# Designing a minibinder for a flavodoxin family protein

The binder covers a hydrophobic helical patch, and the more polar loops beside it, on a flavodoxin family protein from a Chloroflexota bacterium.

Target sequence: MKALVVYDSKYGNTERIARAIAGGLGDAALRHVADVRAEDVDNADLLVVGSPTQGGRPTPALLALLDRLREEDLKGKDVAAFDTRIDGRHRNFLVRGFLGVIGYAAPRIARRLEAKGGRRAAAPEGFVVEATEGPLRAGEEQRAETWAKALPRAALNR

Starting binder, with 64 residues and two helices: NDGLDEAAMTPEQKEADARLGRAFLRLTREYVEARRNGTLTQEVLDRIDRARHAALAKFDREMQ

A model of the two together, with the target as the first chain:
């Protein structure tokens, strides 16, 4: 199984998660969104895509990449999405209400991958940053590696 | 509640929490209005994102 991890990152936190995911997959290609080529996507059996959450959405660069894919470009491929995010757990219900309204990047990425023919290998996953520029919450790189190790088996079975 | 009880907060902490709530209510209204009006541009999204992070950072400082 050939795996490709594609990411965008502004402050390095999403890049650290992407590297941990690639490490968990083993022999995966890792590409920043600006460096990914059509051949990288074509050669992959499993495509994992992630970005930080900006106003509930992926970065513009990542959206542009996904929008350049044609309707059937991901047919026959398994896909998974991730993001980095501020934790949605907060005692103040108005904070929780806001986060419920605007959402997160990974579900939006996953829907776009599926719209281009990909089969979802796992539910979209979020990894927590403590603030906009970081740091990542302790343990999130290890959690990302563990999440990634499960992706090939889920793809084979579903 | 997850171990943060309103009864455990000082008056200053309760006021900081109220300010945080008001800031997020304004942001929610702004987002919903822009979405409804078709004006949810990338510039608007970036400003809302910066404002929510600033509000959380301010709250965290006030709670110390």
């Amino acid at each position: 199984m050939k795996a490709l991890v594609v990411y965008d990152s502004k402050y390095g936190n999403t890049e650290r998660i992407a590297r941990a995911i690639a490490g968990g997959l083993g022999d995966a290609a890792l590409r920043h969104v600006a460096d990914v080529r059509a051949e990288d996507v074509d050669n992959a059996d499993l495509l994992v895509v992630g970005s930080p959450t900006q106003g509930g959405r992926p970065t513009p660069a990542l959206l542009a990449l996904l929008d350049r894919l044609r309707e059937e470009d991901l047919k026959g491929k398994d896909v998974a999405a991730f993001d980095t995010r501020i934790d949605g757990r907060h005692r103040n219900f108005l904070v929780r209400g806001f986060l419920g309204v605007i959402g997160y990047a990974a579900p939006r990425i996953a829907r776009r991958l599926e719209a281009k023919g990909g089969r979802r290998a796992a539910a979209p996953e979020g990894f927590v940053v403590e603030a906009t520029e970081g740091p990542l919450r302790a343990g999130e790189e290890q959690r990302a590696e563990t999440w990634a190790k499960a992706l090939p088996r889920a793809a084979l079975n579903r | 509640n997850d171990g943060l009880d309103e009864a455990a907060m000082t008056p200053e902490q309760k006021e900081a929490d109220a300010r945080l709530g008001r800031a997020f209510l304004r942001l929610t209204r702004e987002y919903v209005e822009a979405r409804r009006n078709g004006t949810l541009t990338q510039e608007v999204l970036d400003r809302i994102d910066r404002a929510r992070h600033a509000a959380l950072a301010k709250f965290d400082r006030e709670m110390q």

All structures and outcomes are computed rather than measured, with binding predicted from a model's assessment of the interface. Each mutant is made from and compared with the reference, the best design so far. Edited residues always belong to the binder.

## Helix 1 and the leading loop

What does Leu25→Ile do in helix 1, where leucine touches target Leu94?

Result: Predicted binding is essentially unchanged. Isoleucine, similarly sized and hydrophobic, keeps the contact, and binder Phe24 also reaches Leu94. The starting design remains the reference.

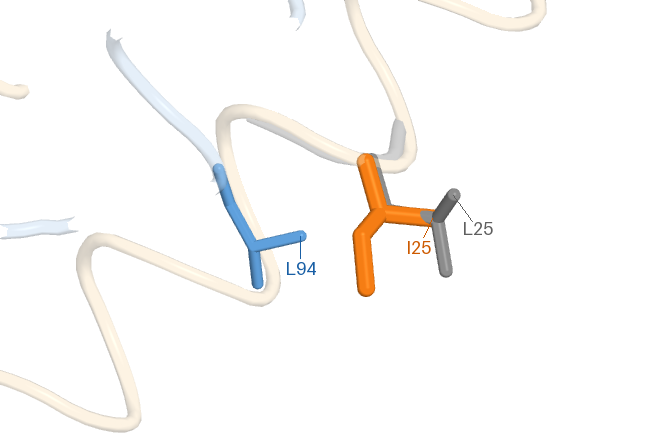
Leu25→Ile beside target Leu94, with the old side chain gray, the new one orange and the target blue. These views use one predicted model apiece and draw its polar contacts as dashes; the description keeps to bonds found in a majority of the models.

What follows from Leu4→Met and Gln42→Ser? Loop residue Leu4 touches target Arg91 and makes a backbone hydrogen bond to it, while Gln42 in helix 2 grazes target Arg57 and Pro60.

Result: Predicted binding holds level. Neither new residue keeps a lasting contact, suggesting that the old ones contribute little.

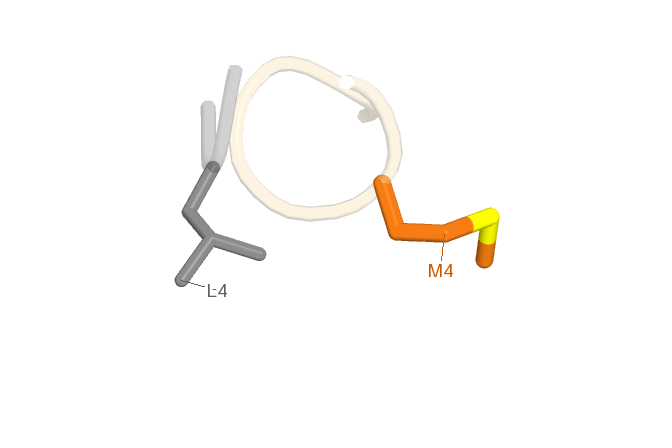
Leu4→Met, with the old binder laid over the new pose and no target residue near enough to draw.

How does Phe24→Met fare in helix 1, where the ring lies against target Val95 and Phe98?

Result: It is a poorer predicted binder. Methionine touches both residues and target Leu94, and binder Thr28 reaches target Val101. Despite the added contacts, a flexible chain probably fits less well than the flat ring.

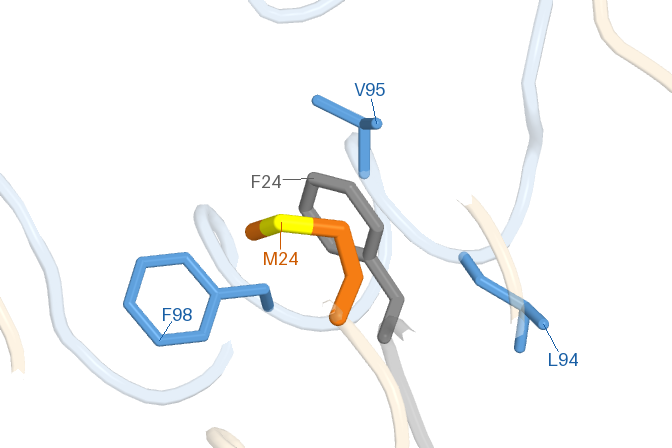
Phe24→Met among target Leu94, Val95 and Phe98.

## The target's loops and the adjoining patch

What about Asn1→Ser with His53→Leu? Loop residue Asn1 has no regular target partner, while His53 in helix 2 touches target Ile86 and hydrogen-bonds to target Thr132.

Result: There is no clear predicted gain or loss. Leucine touches both residues without the hydrogen bond, and binder Asp49 loses its bond to target Gly55. Neither bond seems essential.

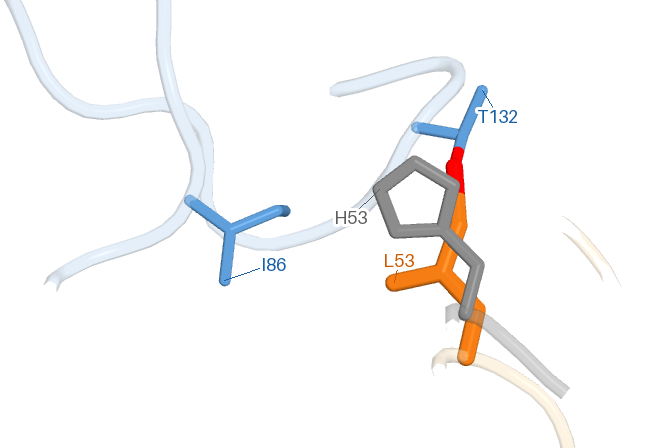
His53→Leu beside target Ile86 and Thr132.

What happens with Leu45→Phe and Asp49→Lys in helix 2? Leu45 rests on target Arg57, while Asp49 touches target Gln54 and Gly55, hydrogen-bonding to the latter's backbone.

Result: The predicted loss is large, and the binder cannot be placed reliably. Added bulk or a positive charge near target Arg57 could be responsible.

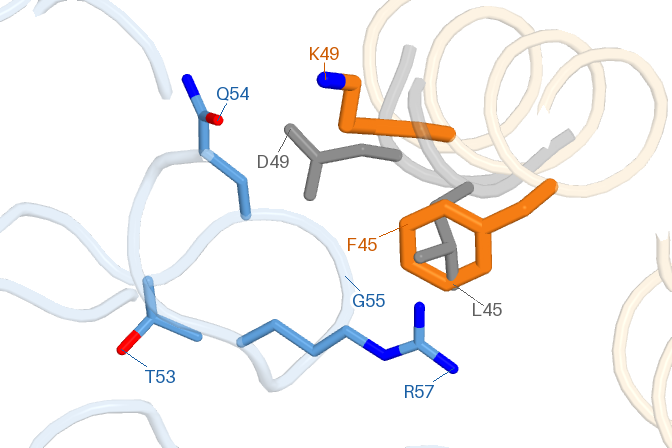
Leu45→Phe and Asp49→Lys near target Gln54, Gly55 and Arg57.

How do Asp17→Glu and Phe24→Trp affect helix 1? Asp17 forms a salt bridge with target Arg91 and hydrogen-bonds to target Asn92, while Phe24 meets target Val95 and Phe98.

Result: Predicted binding is greatly reduced, leaving no dependable pose. Both side chains grow, so either could disturb a close fit.

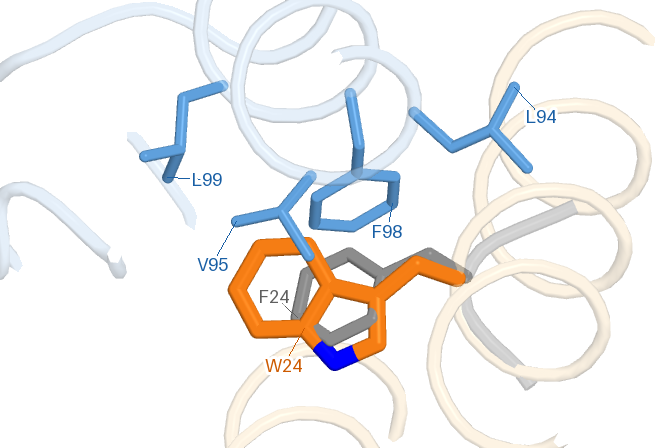
Phe24→Trp with target Leu94, Val95, Phe98 and Leu99.

What comes of Glu6→Met with Asp49→Glu? Loop residue Glu6 pairs with the charge of target Arg91, and Asp49 sits against target Gln54 and Gly55.

Result: Predicted binding stays about the same. Met6 has no stable contact, Glu49 only brushes Gly55, and binder Asp17 also loses its salt bridge to Arg91. These polar links appear dispensable.

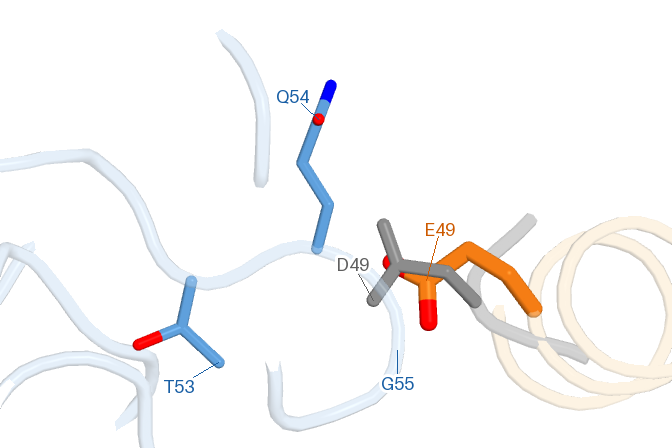
Asp49→Glu near target Thr53, Gln54 and Gly55.

What if Leu45→Phe is paired with Phe59→Ile, replacing helix 2 residues that touch target Arg57 and His90, respectively?

Result: This is a far poorer predicted binder, with an uncertain pose. Both mutants carrying Phe45 fare badly, which hints at crowding, though neither isolates that edit.

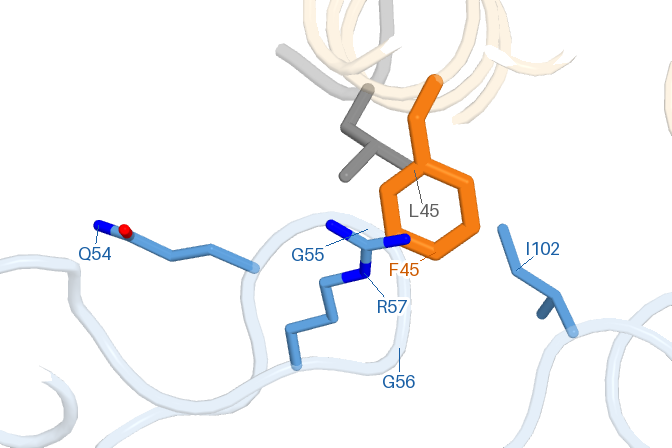
Leu45→Phe near target Gln54, Gly55, Arg57 and Ile102.

## Around target Phe98 and Ile102

What does Arg52→Phe do in helix 2, where arginine lies against target Phe98?

Result: It brings a large predicted gain and replaces the starting design as the reference. Phe52 also touches Phe98, and a neutral ring probably suits this hydrophobic patch better than a charge that is costly to bury. Binder Asp17 now packs against target Asn92 and loses its salt bridge with target Arg91.

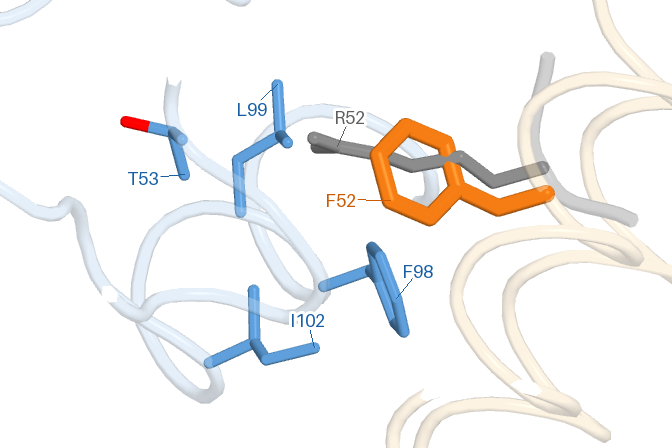
Arg52→Phe among target Thr53, Phe98, Leu99 and Ile102.

How do Tyr31→Trp and Leu45→Val fare together? Tyr31 in helix 1 touches target Val101 and Ile102, and Leu45 touches target Arg57.

Result: Predicted binding is improved, and both edits join the reference. The old contacts persist, Val45 adds target Gly55, and binder Phe52 reaches Ile102. A broader ring or a more compact residue by the loop may tighten the fit, but their contributions cannot be separated.

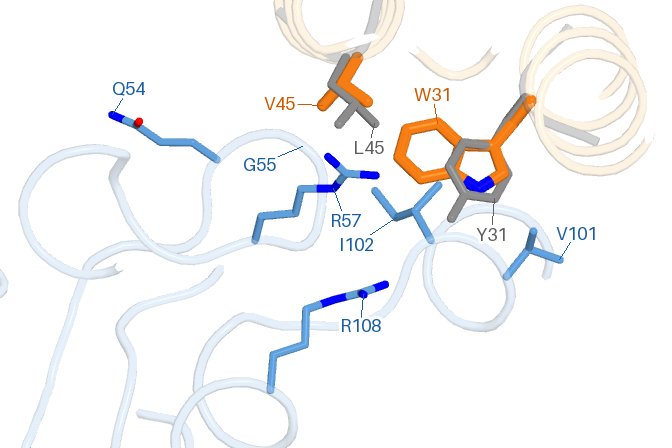
Tyr31→Trp and Leu45→Val with target Gly55, Arg57, Val101 and Ile102.

## Around target Val95

What follows from Leu25→Met and Leu56→Phe? Leu25 touches target Leu94, while Leu56 in helix 2 leans on target Arg91.

Result: A large predicted loss follows. Met25 keeps Leu94, Phe56 meets target Ile86, His90 and Val95, and binder His53 regains its hydrogen bond to target Thr132. Binder Asp17 and Phe52 stop packing against target Asn92 and Ile102, respectively, and binder Asp60 loses a salt bridge to Arg91. The larger ring may shift the binder, although Met25 could also matter.

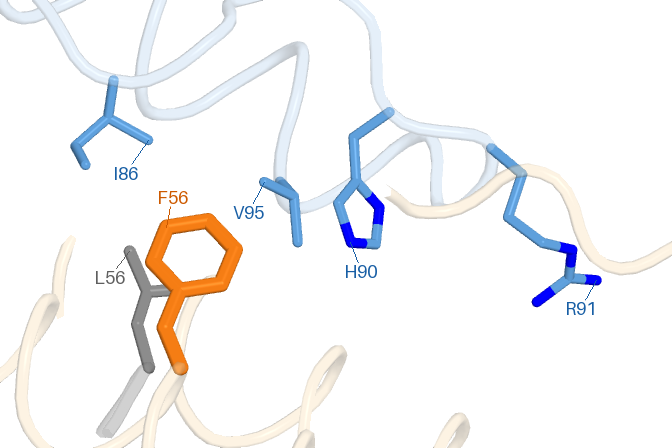
Leu56→Phe among target Ile86, His90, Arg91 and Val95.

What is the effect of Leu20→Ile in helix 1, where leucine meets target Val95?

Result: Predicted binding is about level, so the reference stays. Isoleucine keeps the contact, apparently offering an equivalent hydrophobic surface.

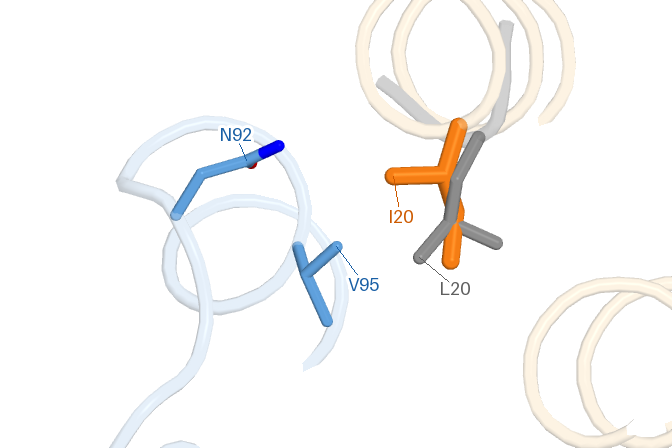
Leu20→Ile beside target Asn92 and Val95.

And Leu27→Ser, at a helix 1 position touching target Phe98?

Result: Predicted binding is reduced. Serine still touches Phe98, but binder Leu25 loses target Leu94. A small polar side chain probably covers the ring less well.

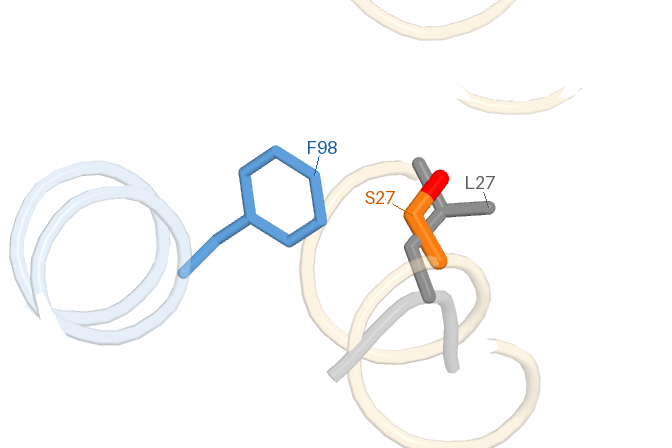
Leu27→Ser beside target Phe98.

What do Leu20→Tyr and Phe24→Tyr do together? Both old residues touch target Val95, and Phe24 also meets target Phe98.

Result: The mutant is a much poorer predicted binder. Tyr20 finds no steady partner, Tyr24 trades Phe98 for target Leu94, and binder Phe52 loses target Ile102. Extra bulk or polarity at either position may disrupt packing.

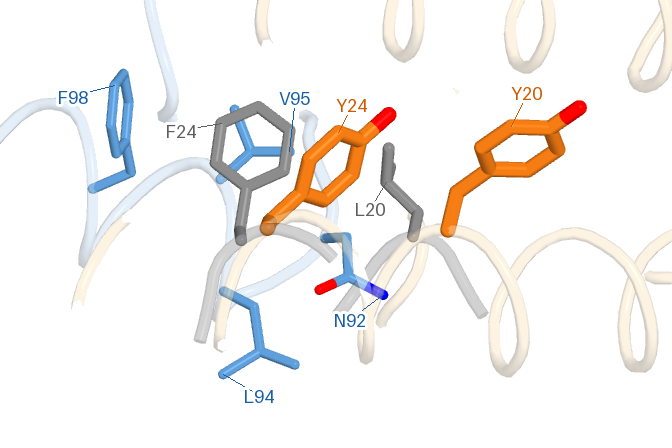
Leu20→Tyr and Phe24→Tyr with target Asn92, Leu94, Val95 and Phe98.

## The target's Arg57 loop and helical patch

How does Val45→Gln fare, where valine sits against target Gly55 and Arg57?

Result: Predicted binding is sharply reduced. Glutamine touches and hydrogen-bonds to Arg57 but loses Gly55. The site seems to prefer a compact hydrophobic residue, consistent with the Phe45 mutants.

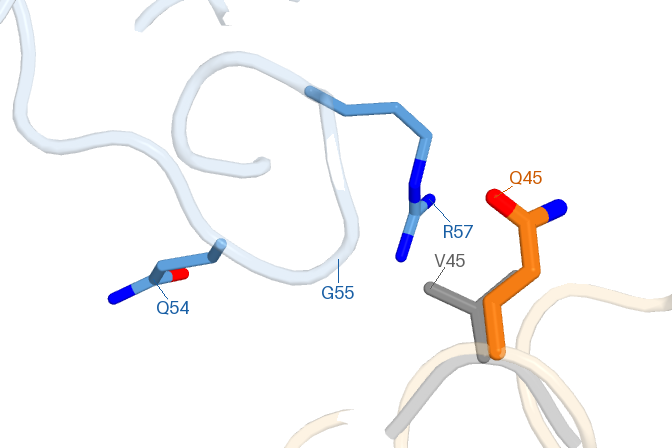
Val45→Gln beside target Gln54, Gly55 and Arg57.

What does Phe24→Tyr do alone, at the contact with target Val95 and Phe98?

Result: The predicted loss is large even without Tyr20. Tyrosine keeps both contacts, but binder Phe52 loses target Ile102. The added hydroxyl probably fits poorly in this nonpolar site.

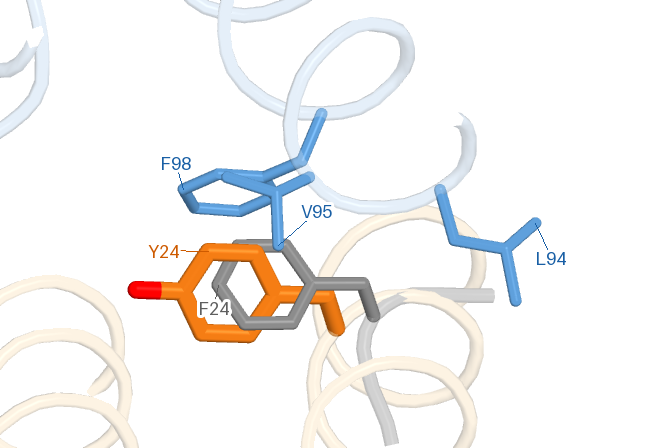
Phe24→Tyr among target Leu94, Val95 and Phe98.

## The whole interface

The best design carries Tyr31→Trp, Leu45→Val and Arg52→Phe, and is a far better predicted binder than the start.

Final sequence: NDGLDEAAMTPEQKEADARLGRAFLRLTREWVEARRNGTLTQEVVDRIDRAFHAALAKFDREMQ

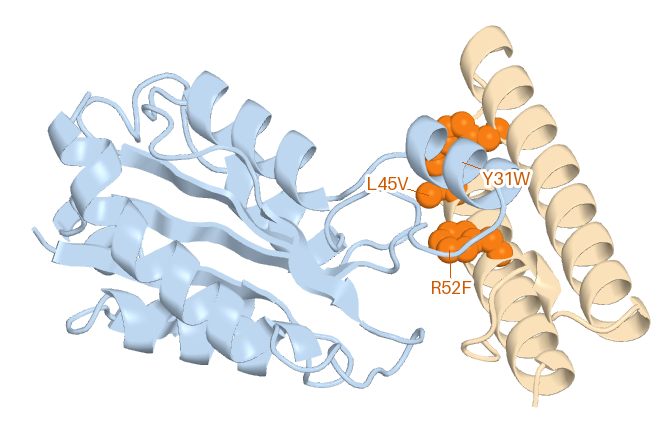
The final complex, with the target pale blue, the binder pale orange and the side chains changed from the start as orange spheres.

The predictions favor closely fitted hydrophobic cover over target Val95, Phe98, Leu99, Val101 and Ile102. On the binder, that means phenylalanine at 52 and 24, leucine at 27, and leucine or isoleucine at 20 and 25. Trp31 and a compact Val45 are favored as a pair. Binder Ile48 also touches target Phe98 but is untested.

They disfavor methionine or tyrosine at binder position 24, serine at 27 and glutamine at 45. Bulkier rings at 20, 24, 45 and 56 are suspect too, though Tyr20, Trp24, Phe45 and Phe56 appear only in paired edits. Several polar links to the target's loops can go at little predicted cost, so the shape of the nonpolar contact seems to matter most.